# Swapping side chains in a minibinder against GTPase Era

The target was the KH type-2 domain of GTPase Era from Maricaulis maris.

Target sequence: LHEELPYASMVETEVWKKLRDGSLRIEQSIIVERETQKPIVLGKGGSAVKSIGEASRKELEEVLGCKVHLFLNVKVDA

Starting minibinder: DAFRAYVARQIKDPEQFAALAAGRLAIIRELAKGDSRGERRLARQFLRNMRRVLRYVPREKRDEFSRGMIAYAERLLREL

Predicted complex (target, then binder):
């Protein structure tokens, strides 16, 4: 029932750029369905999204084998 | 149709696909640590999405990494 298209784009990569020093710049949007879900991902003062980003950055570096500069934002997709 | 186009874009570059899957899983794990039903429900929604994306890779083309990610996603779904 909820296997519809909106769930396919819950994380969208906006920028994937290899830098001259071998590191990667990655910008992503975490997409939620409702405005009430944004605070859940952001947390107080952005603390949750910072923790989420650090965890994601570490996994990305582990898989890719290079330094990653990761930037996350949170968007609502009506 | 839009979902298939999305998946096709993701698997054009296997290294990028694997990295993005791992990054998404880390996002889900951090959300799942939250105490609220909202955090857990959102983590479950993201996890189902990730599993669905991974399952669109033809079985004969899945590598050990992709199979491991699918198994891990299914285990997490049981916990949530």
């Amino acid at each position: 029932l909820h296997e519809e298209l909106p769930y396919a784009s819950m994380v969208e990569t906006e920028v994937w750029k290899k830098l001259r020093d071998g590191s990667l710049r990655i910008e992503q949007s975490i997409i939620v369905e409702r405005e009430t879900q944004k605070p859940i991902v952001l947390g107080k003062g952005g603390s949750a999204v910072k923790s989420i980003g650090e965890a994601s950055r570490k996994e990305l570096e582990e898989v890719l084998g290079c330094k990653v500069h990761l930037f996350l934002n949170v968007k609502v997709d009506a | 149709d839009a979902f298939r186009a999305y998946v096709a874009r993701q698997i054009k570059d296997p290294e990028q696909f694997a990295a993005l899957a791992a990054g998404r899983l880390a996002i889900i794990r951090e959300l799942a640590k939250g105490d609220s039903r909202g955090e857990r429900r959102l983590a479950r929604q993201f996890l189902r999405n990730m599993r669905r994306v991974l399952r669109y890779v033809p079985r004969e083309k899945r590598d050990e990494f992709s199979r491991g990610m699918i198994a891990y996603a299914e285990r997490l779904l049981r916990e949530l």

All structures and binding effects were predicted by computer, not measured.

## Ala2 to Arg

With Ala2 to Arg in the binder's first helix, the predicted hold on the target stayed about the same. Alanine had no steady partner, whereas arginine rested against target Tyr7 and formed a salt bridge with target Asp77. The binder also shifted, gaining contact with target Met10 while its Glu15 left target Leu64, so gains and losses may have cancelled. The starting design remained the baseline.

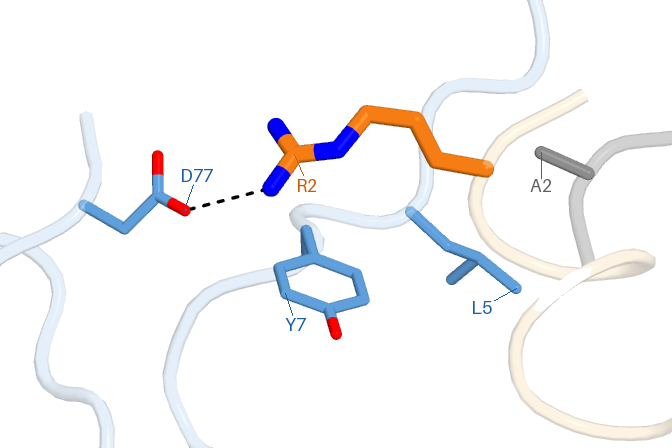
Ala2 to Arg, with the old side chain in gray, the new one in orange, and target Leu5, Tyr7 and Asp77 in blue. Dashes in these pictures mark polar contacts in a single prediction; a bond that most other predictions lack is treated as absent in the text.

## Gln45 to Leu

Consider Gln45 to Leu, in the binder's third helix: relative to the baseline, predicted affinity was lowered. Glutamine had brushed target Met10, Glu33 and Gln37, while leucine only grazed Glu33. The binder moved and lost its hydrogen bond to target Ser56. This partly polar patch may suit an amide better than a hydrocarbon, and the swap was dropped.

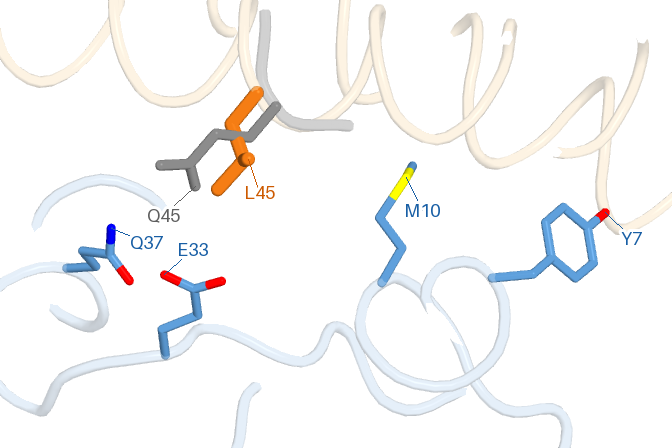
Gln45 to Leu, with target Tyr7, Met10, Glu33 and Gln37.

## Gly38 to Phe

As a result of Gly38 to Phe in the third helix, modelled affinity probably decreased. Glycine had only skimmed target Ile40, and the new ring lay against both Ile40 and Gln37. However, the binder shifted, separating its Ala26 from target Ala55 and Ser56 and breaking the hydrogen bond from its Glu30 to target Ser51. Making room for the ring may have unseated the second helix. Glycine stayed.

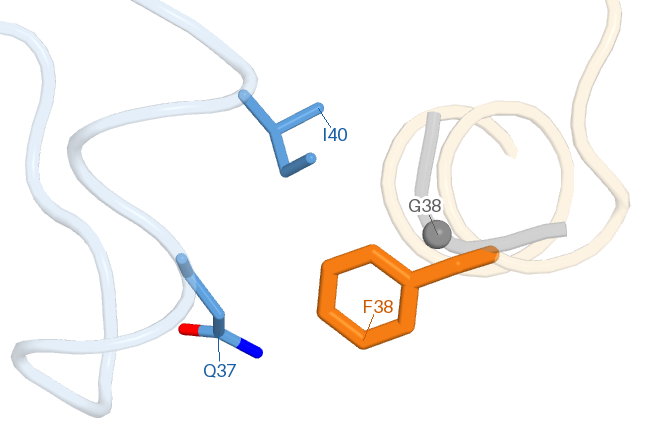
Gly38 to Phe, with target Gln37 and Ile40.

## Arg52 to Tyr

The predicted outcome of Arg52 to Tyr, also in the third helix, was little change in binding. Arginine had made glancing contact with target Glu4, while tyrosine settled against target Leu5. The binder's first helix gained contacts with target Pro6 and Tyr7, but its Glu15 lost target Leu64. The trade appeared roughly even, and the baseline stood.

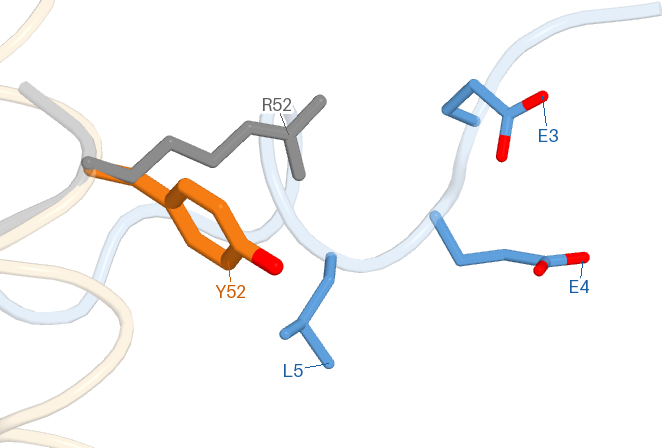
Arg52 to Tyr, with target Glu3, Glu4 and Leu5.

## Arg52 to Asn

In the Arg52 to Asn candidate, interaction with the target was predicted to be disfavored. Asparagine replaced the faint Glu4 contact with a hydrogen bond to the backbone of target Glu3, and further hydrogen bonds appeared elsewhere. These contacts did not explain the loss. Since arginine and tyrosine fared alike, asparagine's shorter reach or poor fit in helices may have mattered. Arg52 was retained.

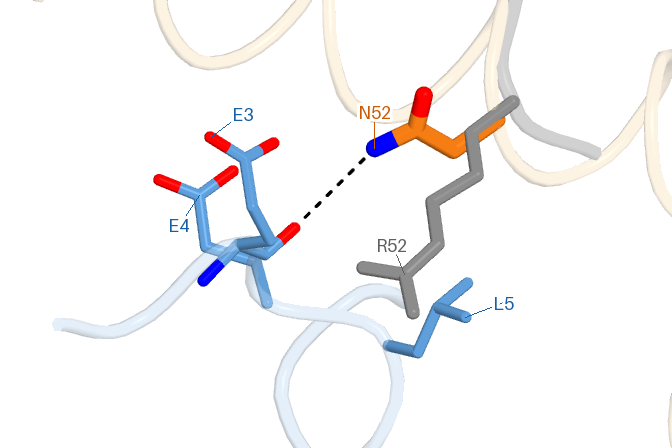
Arg52 to Asn, with target Glu3, Glu4 and Leu5.

## Leu31 to Ile

With Leu31 to Ile in the second helix, the binder's computed grip held about steady. Leucine had sat against target Ile52, whereas isoleucine lay more loosely near target Ile40, Val41 and Ile52. Nearby, binder Ile27 took over from Ala26 in touching target Ser56. The hydrophobic patch seemed to tolerate either shape, and the baseline kept leucine.

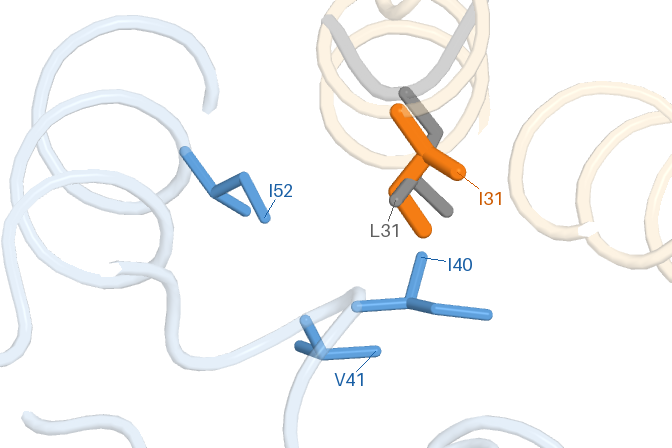
Leu31 to Ile, with target Ile40, Val41 and Ile52.

## Phe46 to Val

Take Phe46 to Val, in the third helix: predicted affinity was neither clearly raised nor lowered. The ring had covered target Met10 and Ile30, while the smaller valine hardly reached Met10. The binder repositioned, bringing its Ala19 against target Trp16 and Leu60, which may have offset the lost packing. The swap was not carried forward.

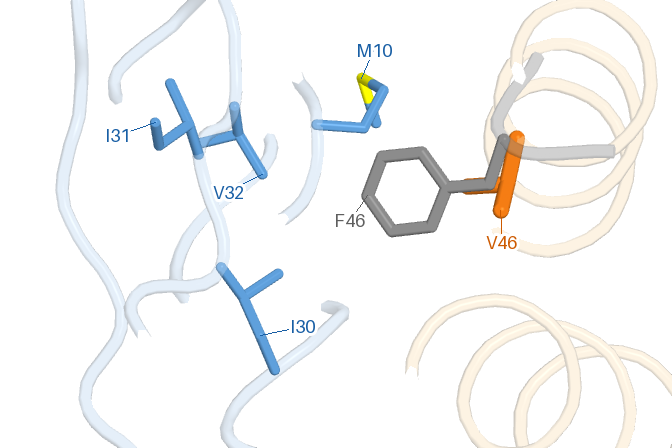
Phe46 to Val, with target Met10, Ile30, Ile31 and Val32.

## Ala19 to Arg

As a result of Ala19 to Arg in the second helix, predicted affinity decreased. Arginine kept alanine's contacts with target Val63 and Leu64 and added a hydrogen bond to the Val63 backbone. Yet the binder shifted, its Glu15 losing target Leu64 and its Ala26 losing target Ala55. A long, charged side chain was probably awkward on this hydrophobic surface, and alanine stayed.

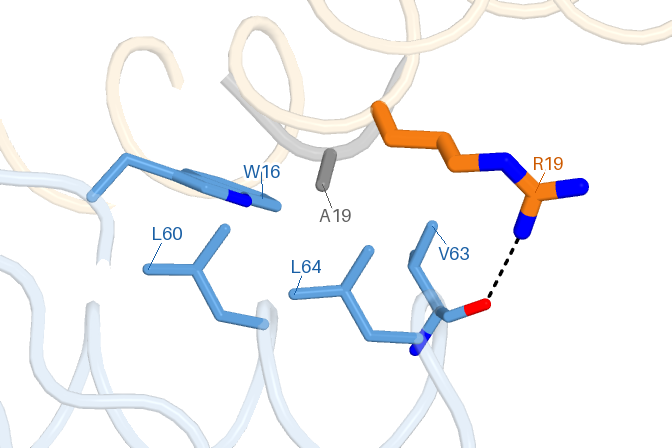
Ala19 to Arg, with target Trp16, Leu60, Val63 and Leu64.

## Gly23 to Ala

The outcome of Gly23 to Ala, in the second helix, was an improvement in predicted binding. Alanine preserved glycine's backbone hydrogen bond to target Ser56, and its methyl group reached target Val11. As the binder resettled, its Tyr6 met target Met10 and its Arg9 paired with target Glu12, although some second-helix contacts were lost.

The methyl plausibly filled a small gap, and alanine also tends to stabilize a helix better than glycine does. This candidate became the baseline.

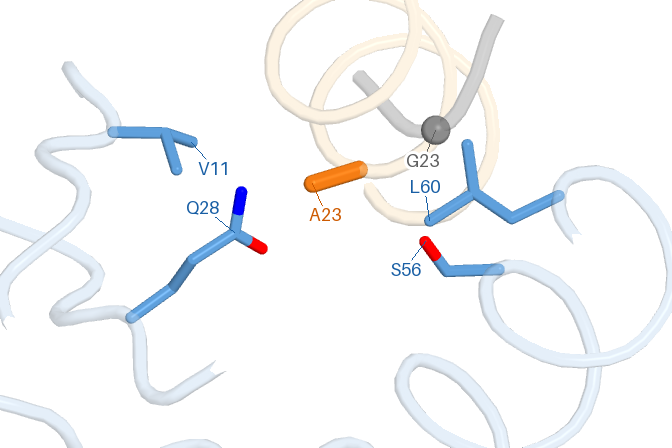
Gly23 to Ala, with target Val11, Gln28, Ser56 and Leu60.

## Ala23 to Asn

In the Ala23 to Asn candidate, the modelled interaction was disfavored. Asparagine formed hydrogen bonds with target Gln28 and Ser56 and touched Leu60, but gave up alanine's contact with target Val11. The binder moved, its Tyr6 losing target Met10 and Val11 and its Arg9 losing target Glu12. The site seemed to have room for a methyl group, with a larger polar group forcing a costly rearrangement. Ala23 stayed.

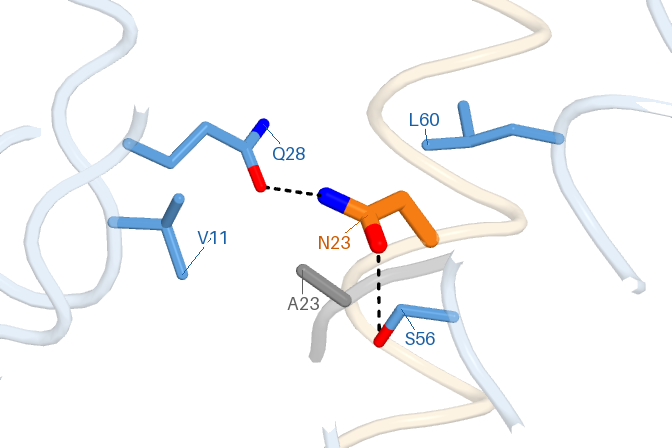
Ala23 to Asn, with target Val11, Gln28, Ser56 and Leu60.

## Tyr72 to Arg

With Tyr72 to Arg in the fourth helix, the binder's predicted hold tightened. Tyrosine had made no lasting contact with the target. Arginine lay along target Glu59 and formed salt bridges with Glu59 and Glu62. Its long, positive side chain likely suited this acidic patch well enough to outweigh the lost pairing of binder Arg9 with target Glu12. Arg72 joined Ala23 in the baseline.

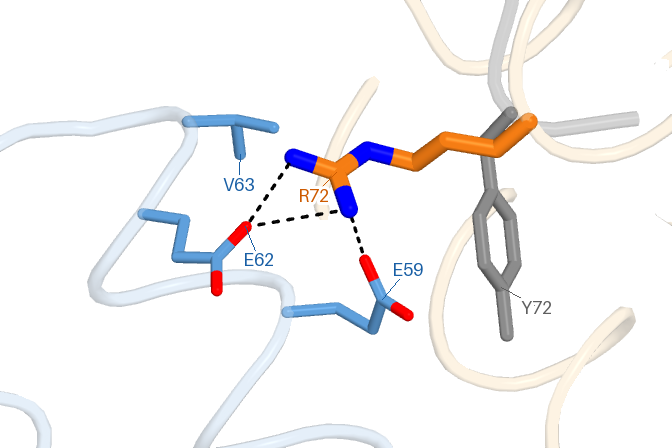
Tyr72 to Arg, with target Glu59, Glu62 and Val63.

## Glu15 to Arg

Consider Glu15 to Arg, in the second helix: computed affinity was about level with the baseline. Both side chains leaned on target Trp16 and Leu64. Reversing the charge may have mattered little because the contact relied on the hydrocarbon stems that both residues have. Glu15 was retained.

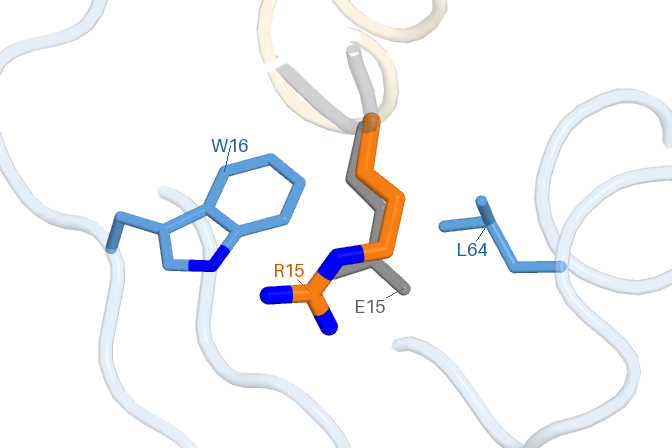
Glu15 to Arg, with target Trp16 and Leu64.

## Arg67 to Met

As a result of Arg67 to Met in the fourth helix, predicted affinity increased. Neither residue touched the target consistently, so direct contacts did not explain the gain. Elsewhere, binder Phe3 met target Pro6 and binder Asn49 met target Met10. Methionine may have acted indirectly, through the way the binder's own helices fitted together. Met67 was added to the baseline.

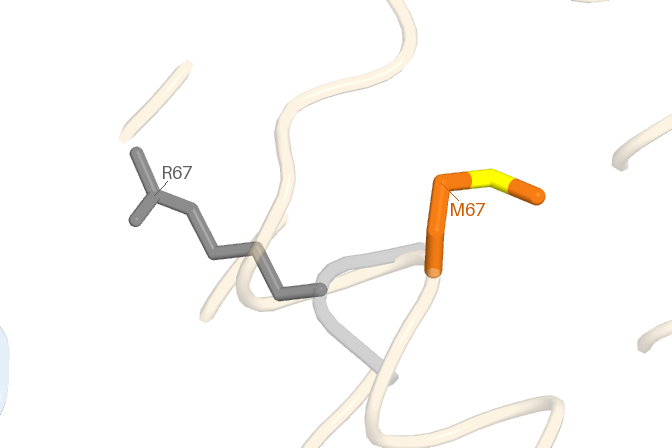
Arg67 to Met, with the old binder overlaid on the new pose and no target residue near enough to draw.

## Gln16 to Arg

The outcome of Gln16 to Arg, in the second helix, was a loss in predicted binding. Both residues rested against target Trp16, so the local contact offered no explanation. Farther away, some contacts formed, but binder Glu39 left target Ile40 and binder Phe65 left target Val63. Those losses may have outweighed the gains, and the swap was dropped.

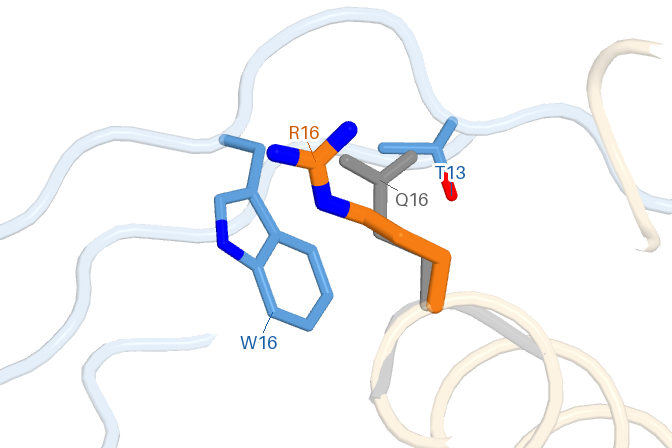
Gln16 to Arg, with target Thr13 and Trp16.

## Gly23 to Ala, Tyr72 to Arg and Arg67 to Met together

The best design carried these three swaps and was predicted to bind far better than the starting minibinder, with a confidently modelled interface.

Final sequence: DAFRAYVARQIKDPEQFAALAAARLAIIRELAKGDSRGERRLARQFLRNMRRVLRYVPREKRDEFSMGMIARAERLLREL

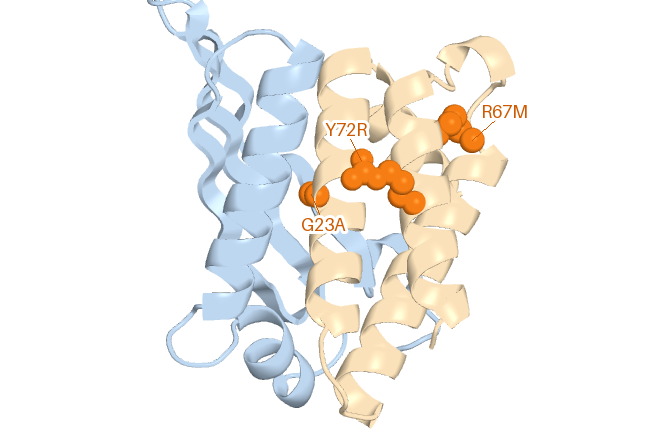
The whole final complex, with the target in pale blue, the binder in pale orange, and binder Ala23, Met67 and Arg72 as orange spheres.

## What this target wants from a binder

The predictions favored a second helix that lay close to the target on small side chains. Binder Ala19 faced target Trp16 and Leu60, and Ala23 faced target Val11 and Ser56, with the binder's Ala22, Ala26 and Ile27 extending the nonpolar surface. At position 23, alanine outperformed both glycine and asparagine.

Around this center, binder Tyr6 and Phe46 covered target Met10, and Leu42 met target Val32 and Ile40, though valine was tolerated at position 46. Polar partners completed the interface: binder Glu30 with target Ser51, and Gln45 with target Ser9 and Gln37. The models also preferred a positive arginine at binder position 72, opposite target Glu59, and methionine at 67, away from the interface. Positions 2, 15 and 31 accepted the alternatives tried.

The predictions argued against arginine at binder positions 16 and 19, asparagine at 23 and 52, leucine at 45 and probably phenylalanine at 38. Several of these made new contacts and still fared worse, so a swap was best judged by how the whole binder sat on the target afterward.